# Mutating a nanobody against a Pseudonocardia transposase domain

The target was the transposase IS111A/IS1328/IS1533 N-terminal domain-containing protein from Pseudonocardia.

Target sequence: MVDVATHAGERTFEVVAWLSERHLVLYVPEIEAATTAAAMPDAEDAARSLIVDLTGLDPAAVRCEIRLGRARGGLGGPPLPAV

Starting nanobody, numbered sequentially along the chain: QVQLAETGGGLVQPGGARTLSCAASESILRFLFMGWYRQAPGKPRELVAEISSDGSTEYGDSLKGRFTISRDNAANTVNLQMNNLAPEDTALYYCNAMRVRNFVVRNYWGQGTQVTVSS

Co-folded model of the target and the binder:
Amino acid sequence: MVDVATHAGERTFEVVAWLSERHLVLYVPEIEAATTAAAMPDAEDAARSLIVDLTGLDPAAVRCEIRLGRARGGLGGPPLPAV
Amino acid sequence: QVQLAETGGGLVQPGGARTLSCAASESILRFLFMGWYRQAPGKPRELVAEISSDGSTEYGDSLKGRFTISRDNAANTVNLQMNNLAPEDTALYYCNAMRVRNFVVRNYWGQGTQVTVSS
Repeated sequence: MVDVATHAGERTFEVVAWLSERHLVLYVPEIEAATTAAAMPDAEDAARSLIVDLTGLDPAAVRCEIRLGRARGGLGGPPLPAV
Repeated sequence: QVQLAETGGGLVQPGGARTLSCAASESILRFLFMGWYRQAPGKPRELVAEISSDGSTEYGDSLKGRFTISRDNAANTVNLQMNNLAPEDTALYYCNAMRVRNFVVRNYWGQGTQVTVSS
């Protein structure tokens, strides 16, 4: 089977995934945004939804390349406000 | 730079209700989490409610059932509906937003809005 529509016009987004306490975090550097998913089987759909919401692209045109990684800085809760 | 503006604080009677609103200077869809924290005098800051960019929510342990967090994408706000308020809910309420940008976690805070529950 040749799926020309899947290859033609597709936009590929890198997705960086990591676990943080209670969340699988999915960061998409190209759009400077991140979301969460319950587990890795849900990750591609969650990342695609974020990308579609922010870019307006056709969901069928979005391809995600998910890799393990992390961002710098902790997700362990915001610091207390001053005073 | 991201700015967060809280509204909706003030004096309220016990048993009353109030909605806090947090307006963001950027699309709220870009934040991994947005939420509300509170701090009463002499007490540590505590989570009230948190909503992720995918719409999932989390609440502080003692606050479930009375408070509801929601997003309004059209208004670009995150709202906290507080019901059946009691004096122990008196606190300074802060909006918080967290995003990842250029592989760095960034946190943003509003100035806080005071909610005072008195009889």

All structures and binding effects described here came from computational prediction, not measurement.

## CDR1 and CDR2 at the target's strands and Arg22 loop

Round 1 put tyrosine in place of the binder's Leu32, which rested against target Val25, Ala34, Thr35 and Leu75. In terms of predicted binding, this was a large step backward from the starting design, the initial baseline. The variant could not be placed reliably on the target, probably because a bulky ring with a hydroxyl did not fit this mostly nonpolar site.

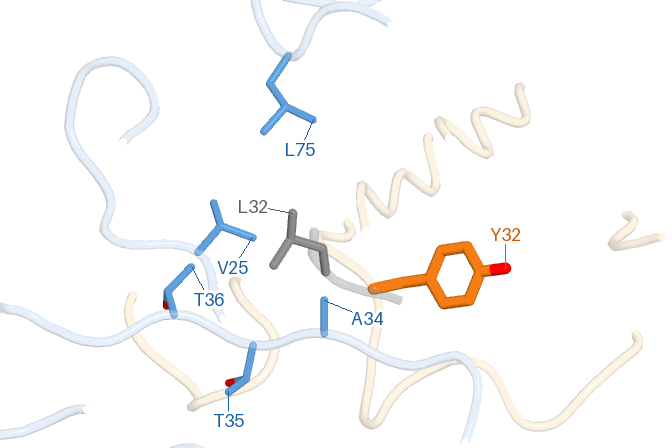
Tyrosine in place of Leu32, overlaid on the earlier pose near target Val25, Ala34, Thr35 and Leu75, with the old side chain gray, the new one orange and target residues blue. The close-ups each come from a single predicted structure, whose polar contacts are dashed; a bond that most other predictions lack is treated as absent in the text.

Round 2 tried isoleucine in place of Ser52, a CDR2 residue hydrogen-bonded to target Thr36. The isoleucine form was predicted to grip less tightly, and its binding position was uncertain. Isoleucine has no hydroxyl for that bond, and its bulk may have added to the problem.

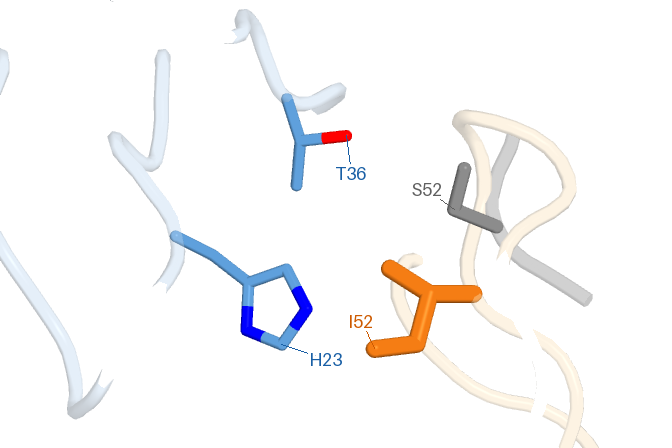
Isoleucine in place of Ser52, near target His23 and Thr36.

Round 3 put phenylalanine in place of the binder's Glu58, which formed a salt bridge with target Arg22. The predicted affinity roughly equaled that of the baseline, so the mutation was not kept. The ring found no consistent partner, which suggested that the bridge had been worth little.

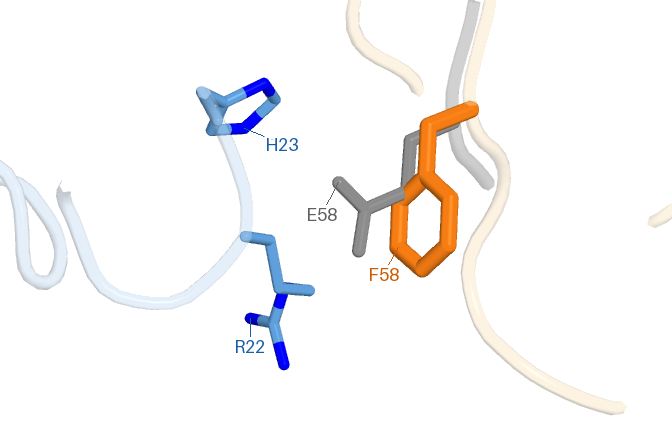
Phenylalanine in place of Glu58, near target Arg22 and His23.

Round 4 tested lysine in place of the same Glu58, reversing the charge facing target Arg22. Once lysine was in the sequence, predicted affinity was higher, and this became the baseline. Lys58 sat close to the arginine, where two positive charges would ordinarily repel, so the contacts did not explain the gain.

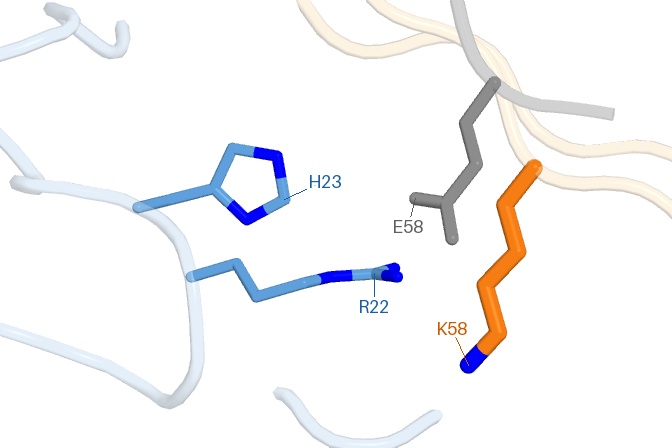
Lysine in place of Glu58, near target Arg22 and His23.

## CDR3, CDR1 and the target's C-terminal loop and helix

Round 5 put valine in place of Asn107, a CDR3 residue lying against target Pro78. For predicted binding, this was a major setback. Valine made no lasting contact, and binder Leu32, Arg45 and Asn96 lost touch with target Leu75, Leu80 and Pro78, respectively. The branched side chain seemed to unsettle a whole stretch of the target's loop.

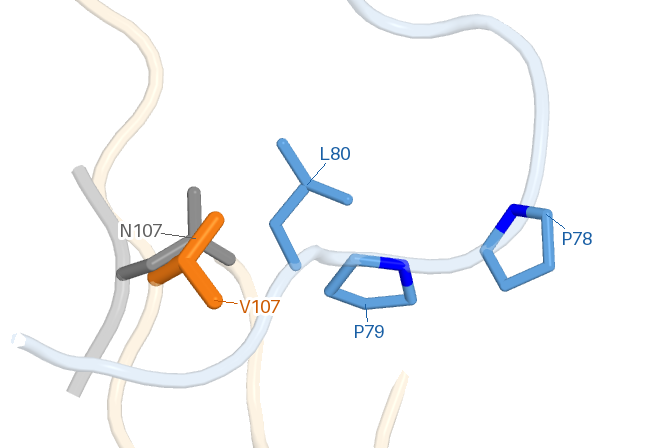
Valine in place of Asn107, near target Pro78, Pro79 and Leu80.

Round 6 tried aspartate in place of the binder's Val105, which touched target Gly73 and Leu75 and paired backbone to backbone with Arg72. The modelled grip was weaker. Aspartate formed a salt bridge with target Arg70 but gave up valine's contacts, while binder Phe103 lost its own backbone bond to Arg72 and binder Leu32 left Leu75. The bridge apparently could not compensate for a poorer fit along the loop.

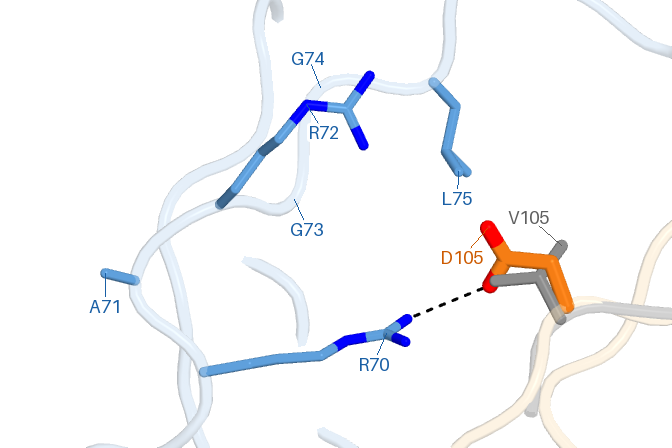
Aspartate in place of Val105, beside target Arg70 through Leu75.

Round 7 put glycine in place of Ser27 in CDR1, which only grazed target Leu54. The computed affinity trailed the baseline's. Glycine had no stable contact, and binder Ser53 gained a hydrogen bond to the target's Ala34 backbone as binder Leu32 lost target Thr36. These shifts offered no clear explanation, though glycine may have made CDR1 too flexible.

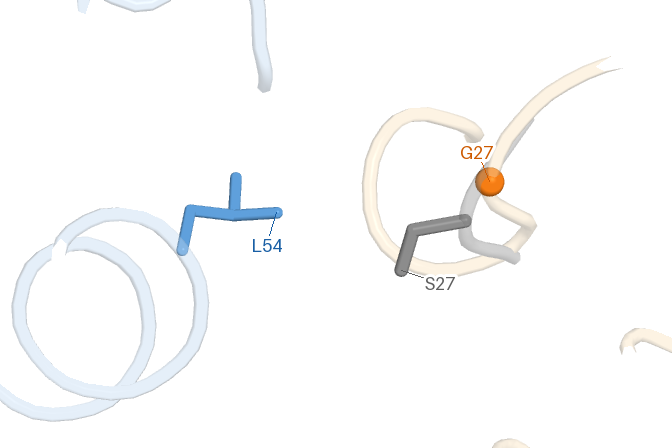
Glycine in place of Ser27, near target Leu54.

Round 8 tested aspartate in place of Val100, a CDR3 residue nestled against target Tyr27 and Ala71. With aspartate present, predicted affinity was far lower, and no dependable binding arrangement emerged. The likely cost was pushing a charge, which prefers water, onto an aromatic and nonpolar surface.

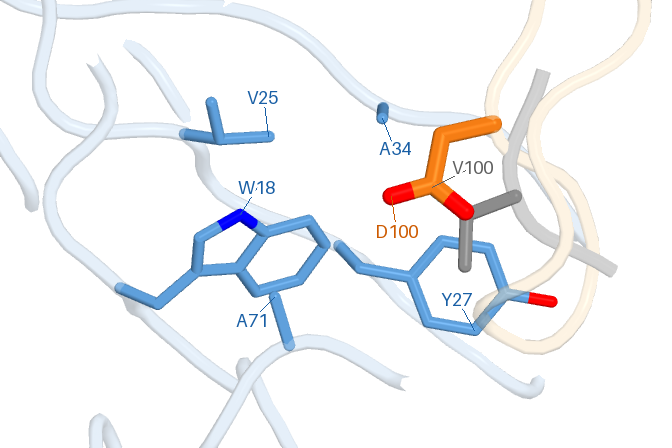
Aspartate in place of Val100, near target Trp18, Val25, Tyr27, Ala34 and Ala71.

Round 9 put asparagine in place of the binder's Leu29, which leaned on Asp53 and Leu54 in a target helix. In terms of modelled binding, this was a step backward. Asparagine merely brushed target Leu50, Asp53 and Leu54. The two side chains are similar in size, so the loss of hydrophobic contact was the probable cause.

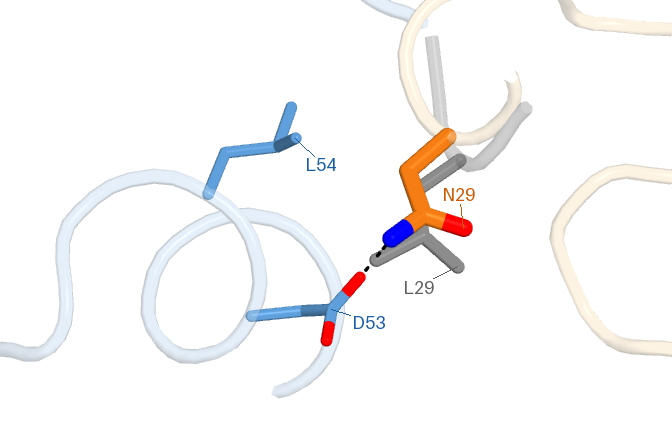
Asparagine in place of Leu29, near target Asp53 and Leu54.

## CDR2 and CDR3 around target Glu32, Thr36 and Arg72

Round 10 tried arginine in place of the binder's Ser56, which had only a glancing contact with target His23. The arginine form was expected to grip about as tightly and was not kept. It lay against His23 and hydrogen-bonded both to that residue and to the target's Ala37 backbone. The cost of immobilizing a long, well-hydrated side chain may have cancelled those gains.

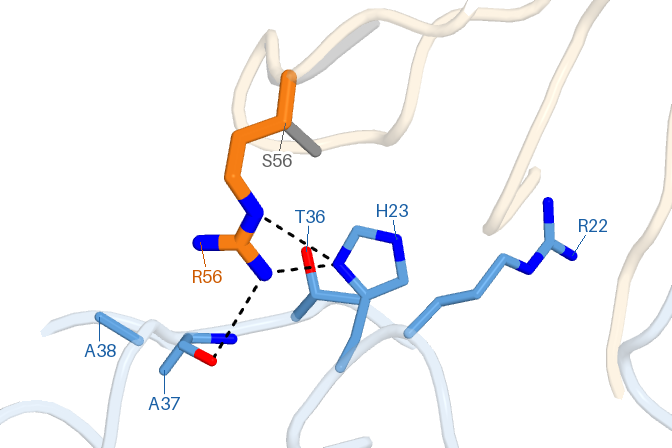
Arginine in place of Ser56, near target Arg22, His23, Thr36 and Ala37.

Round 11 put glycine in place of Arg99, removing a CDR3 side chain that formed a salt bridge with target Glu32. The predicted affinity exceeded the baseline's, and the mutation was carried forward with Lys58. Glycine had no regular contact itself. However, binder Arg30 gained a backbone-to-backbone bond with target Ala34, and binder Ser53 bonded to target Thr36 as binder Leu32 and Asp54 stopped resting on it. Glycine perhaps let the loops settle better against the target's strand.

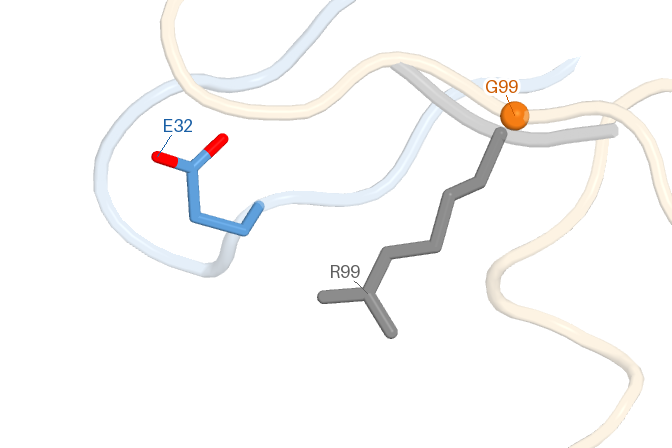
Glycine in place of Arg99, near target Glu32.

Round 12 tested glycine in place of the binder's Ser53, which hydrogen-bonded to target Thr35 and Thr36. After this mutation, predicted affinity was essentially unchanged, and serine stayed. Glycine hardly reached either threonine, and binder Asn107 and Trp109 lost target Pro78. Binder Phe33 and Asp54 came to rest on Thr36, possibly making up the difference.

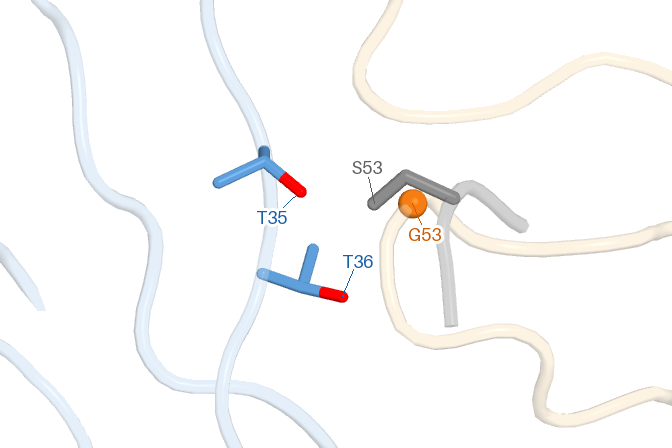
Glycine in place of Ser53, near target Thr35 and Thr36.

Round 13 put leucine in place of the binder's Val105, still touching target Gly73 and Leu75 and backbone-bonded to Arg72. For computed binding, this was a large step down. Leucine kept the backbone bond but contacted target Ala71 and Gly74 instead. Binder Val100 gained target Trp18, while binder Tyr37 and Asn107 lost target Pro78. Since both aspartate and leucine fell short, valine's compact shape probably mattered as well as its nonpolar character.

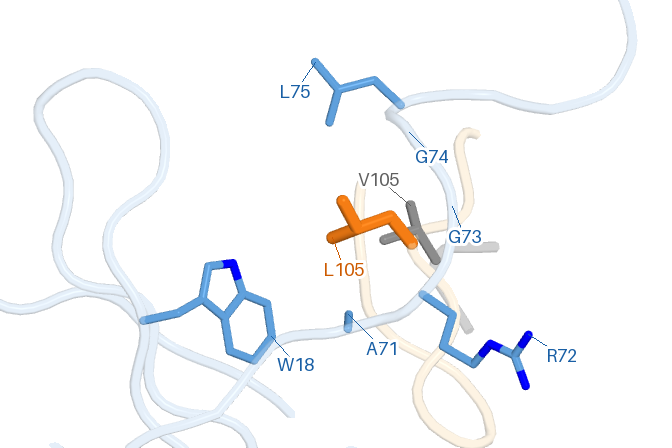
Leucine in place of Val105, near target Trp18 and Ala71 through Leu75.

## The CDR loops around target His23, Tyr27 and Ala34

Round 14 tried tyrosine in place of Phe33, whose ring in CDR1 lay against target His23. The tyrosine form was predicted to grip more tightly, so it joined the baseline. Tyr33 kept that contact, hydrogen-bonded to His23 and reached target Arg22, which also gained a salt bridge with binder Glu50. The hydroxyl likely suited this polar patch while the ring preserved the packing.

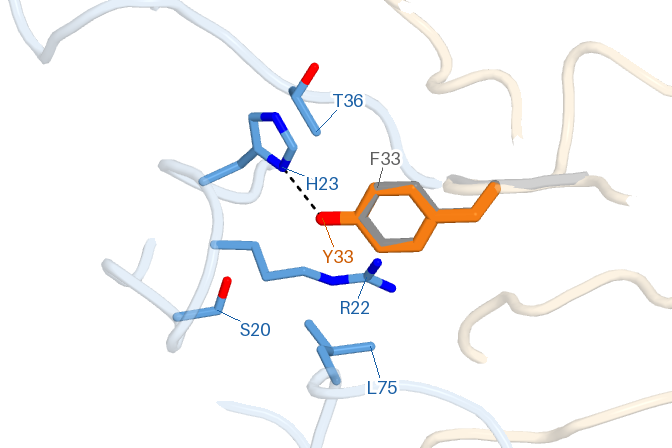
Tyrosine in place of Phe33, near target Ser20, Arg22 and His23.

Round 15 put asparagine in place of the binder's Ser53, still hydrogen-bonded to target Thr35 and Thr36. The modelled affinity fell short of the baseline's. Asparagine touched Thr35 and bonded to the target's Ala34 backbone instead, while binder Asp54 gained a bond to Thr36 and binder Asn96 lost target Pro78. Because glycine had been tolerated, extra bulk was a likelier cause than the missing serine bonds.

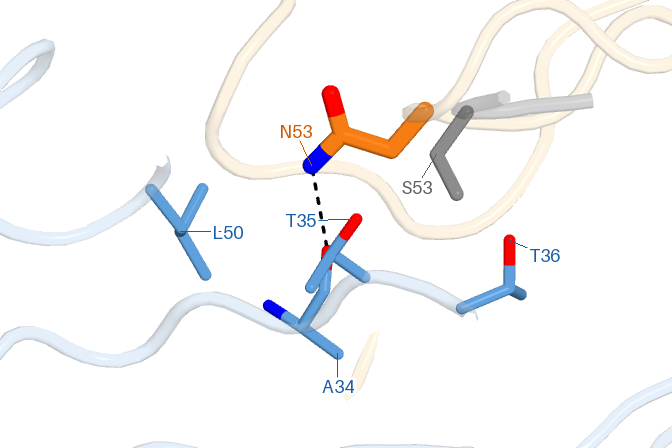
Asparagine in place of Ser53, near target Ala34, Thr35, Thr36 and Leu50.

Round 16 tested tyrosine in place of the binder's Phe31, which scarcely reached target Ala34. With tyrosine there, expected affinity stayed about the same, and the baseline stood. The contact remained marginal, so the hydroxyl presumably had nothing useful to bond with.

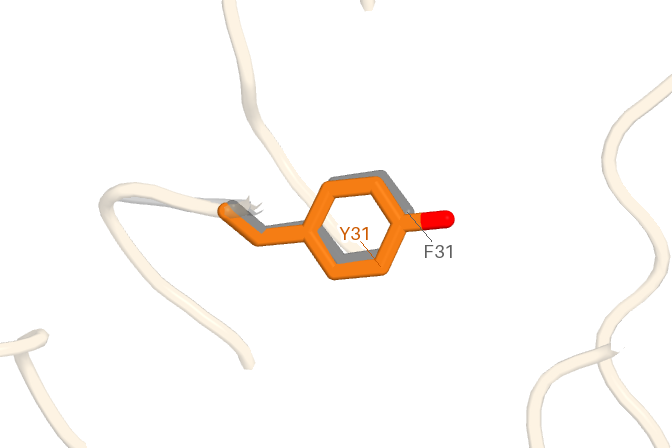
Tyrosine in place of Phe31, with no target residue close enough to be drawn.

Round 17 put asparagine in place of the binder's Tyr33, which lay against target Arg22 and His23 and hydrogen-bonded to the latter. Predicted binding took a large step backward, and the complex could not be modelled with confidence. Asparagine can form hydrogen bonds too, so this position appeared to need the reach and broad face of a ring.

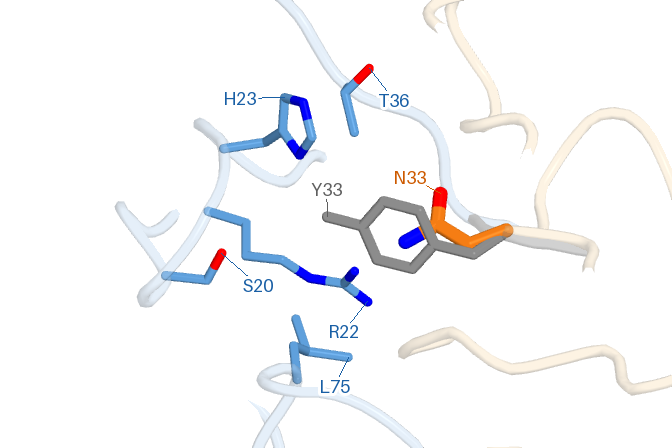
Asparagine in place of Tyr33, overlaid on the earlier pose near target Ser20, Arg22 and His23.

Round 18 tried glycine in place of Asn102 in CDR3, whose backbone hydrogen-bonded to target Tyr27 and Glu32. The glycine form was predicted to hold on about as tightly and was not adopted. Those bonds survived, probably because they needed no side chain.

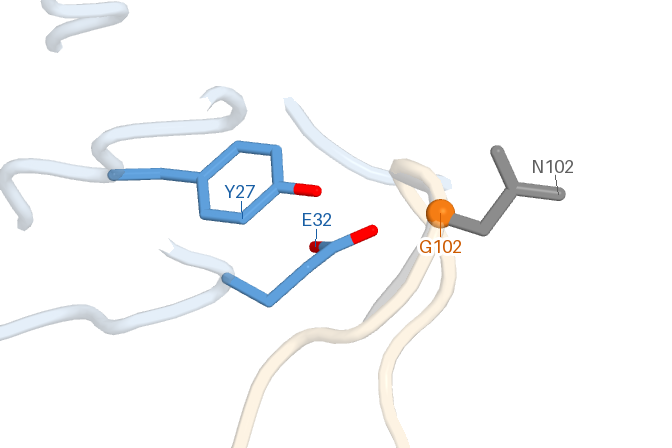
Glycine in place of Asn102, near target Tyr27 and Glu32.

Round 19 put isoleucine in place of the binder's Val100, by then resting on target Tyr27 and Ala34. The computed affinity roughly matched the baseline's, so valine stayed. Isoleucine also reached target Trp18 and Ala71, and binder Asn107 and Trp109 picked up target Pro79 and Pro81, respectively. Taken with the aspartate result, this suggested that the site needed nonpolar character but gained little from extra size.

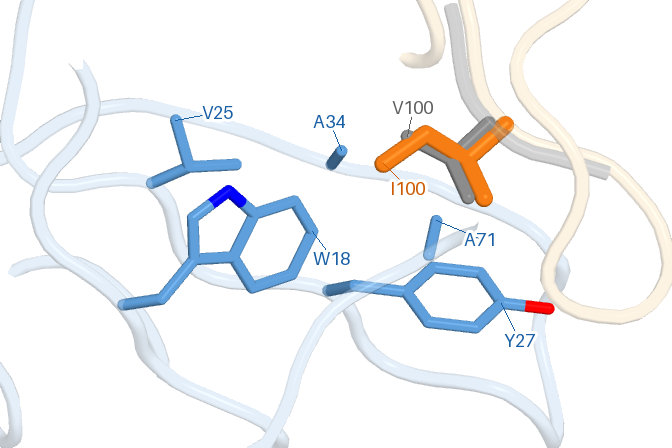
Isoleucine in place of Val100, near target Trp18, Val25, Tyr27, Ala34 and Ala71.

## The whole interface

The best design carried lysine in place of Glu58, glycine in place of Arg99 and tyrosine in place of Phe33. It was predicted to bind far better than the starting nanobody, with a confidently modelled interface.

Final sequence: QVQLAETGGGLVQPGGARTLSCAASESILRFLYMGWYRQAPGKPRELVAEISSDGSTKYGDSLKGRFTISRDNAANTVNLQMNNLAPEDTALYYCNAMGVRNFVVRNYWGQGTQVTVSS

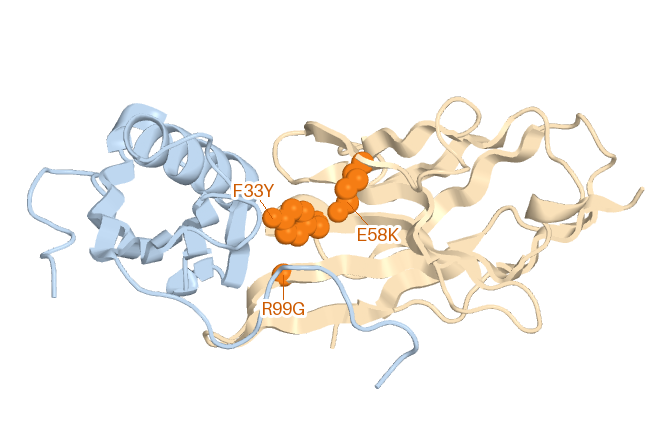
The final complex, with the target pale blue, the binder pale orange and the side chains that differ from the start as orange spheres.

The predictions favored well-fitted nonpolar side chains on the binder: Leu29 against the helix at target Leu54, Leu32 between the target's strands and Leu75, valine or isoleucine at 100 against target Tyr27, and Val105 along the target's Arg72 loop. They also favored a ring at binder position 33, preferably tyrosine for target His23, with serine at 52 and a small residue at 53 beside target Thr35 and Thr36. Binder Asn107 was worth keeping at target Pro78, as was the CDR3 backbone bonding to target Tyr27, Glu32 and Arg72.

Salt bridges were a poor guide, since the models preferred Lys58 and Gly99 to the binder residues that had formed them. What the predictions argued against was polar or charged side chains at the nonpolar contacts, extra bulk at binder positions 32, 52, 53 and 105, glycine at 27, and losing the ring at 33.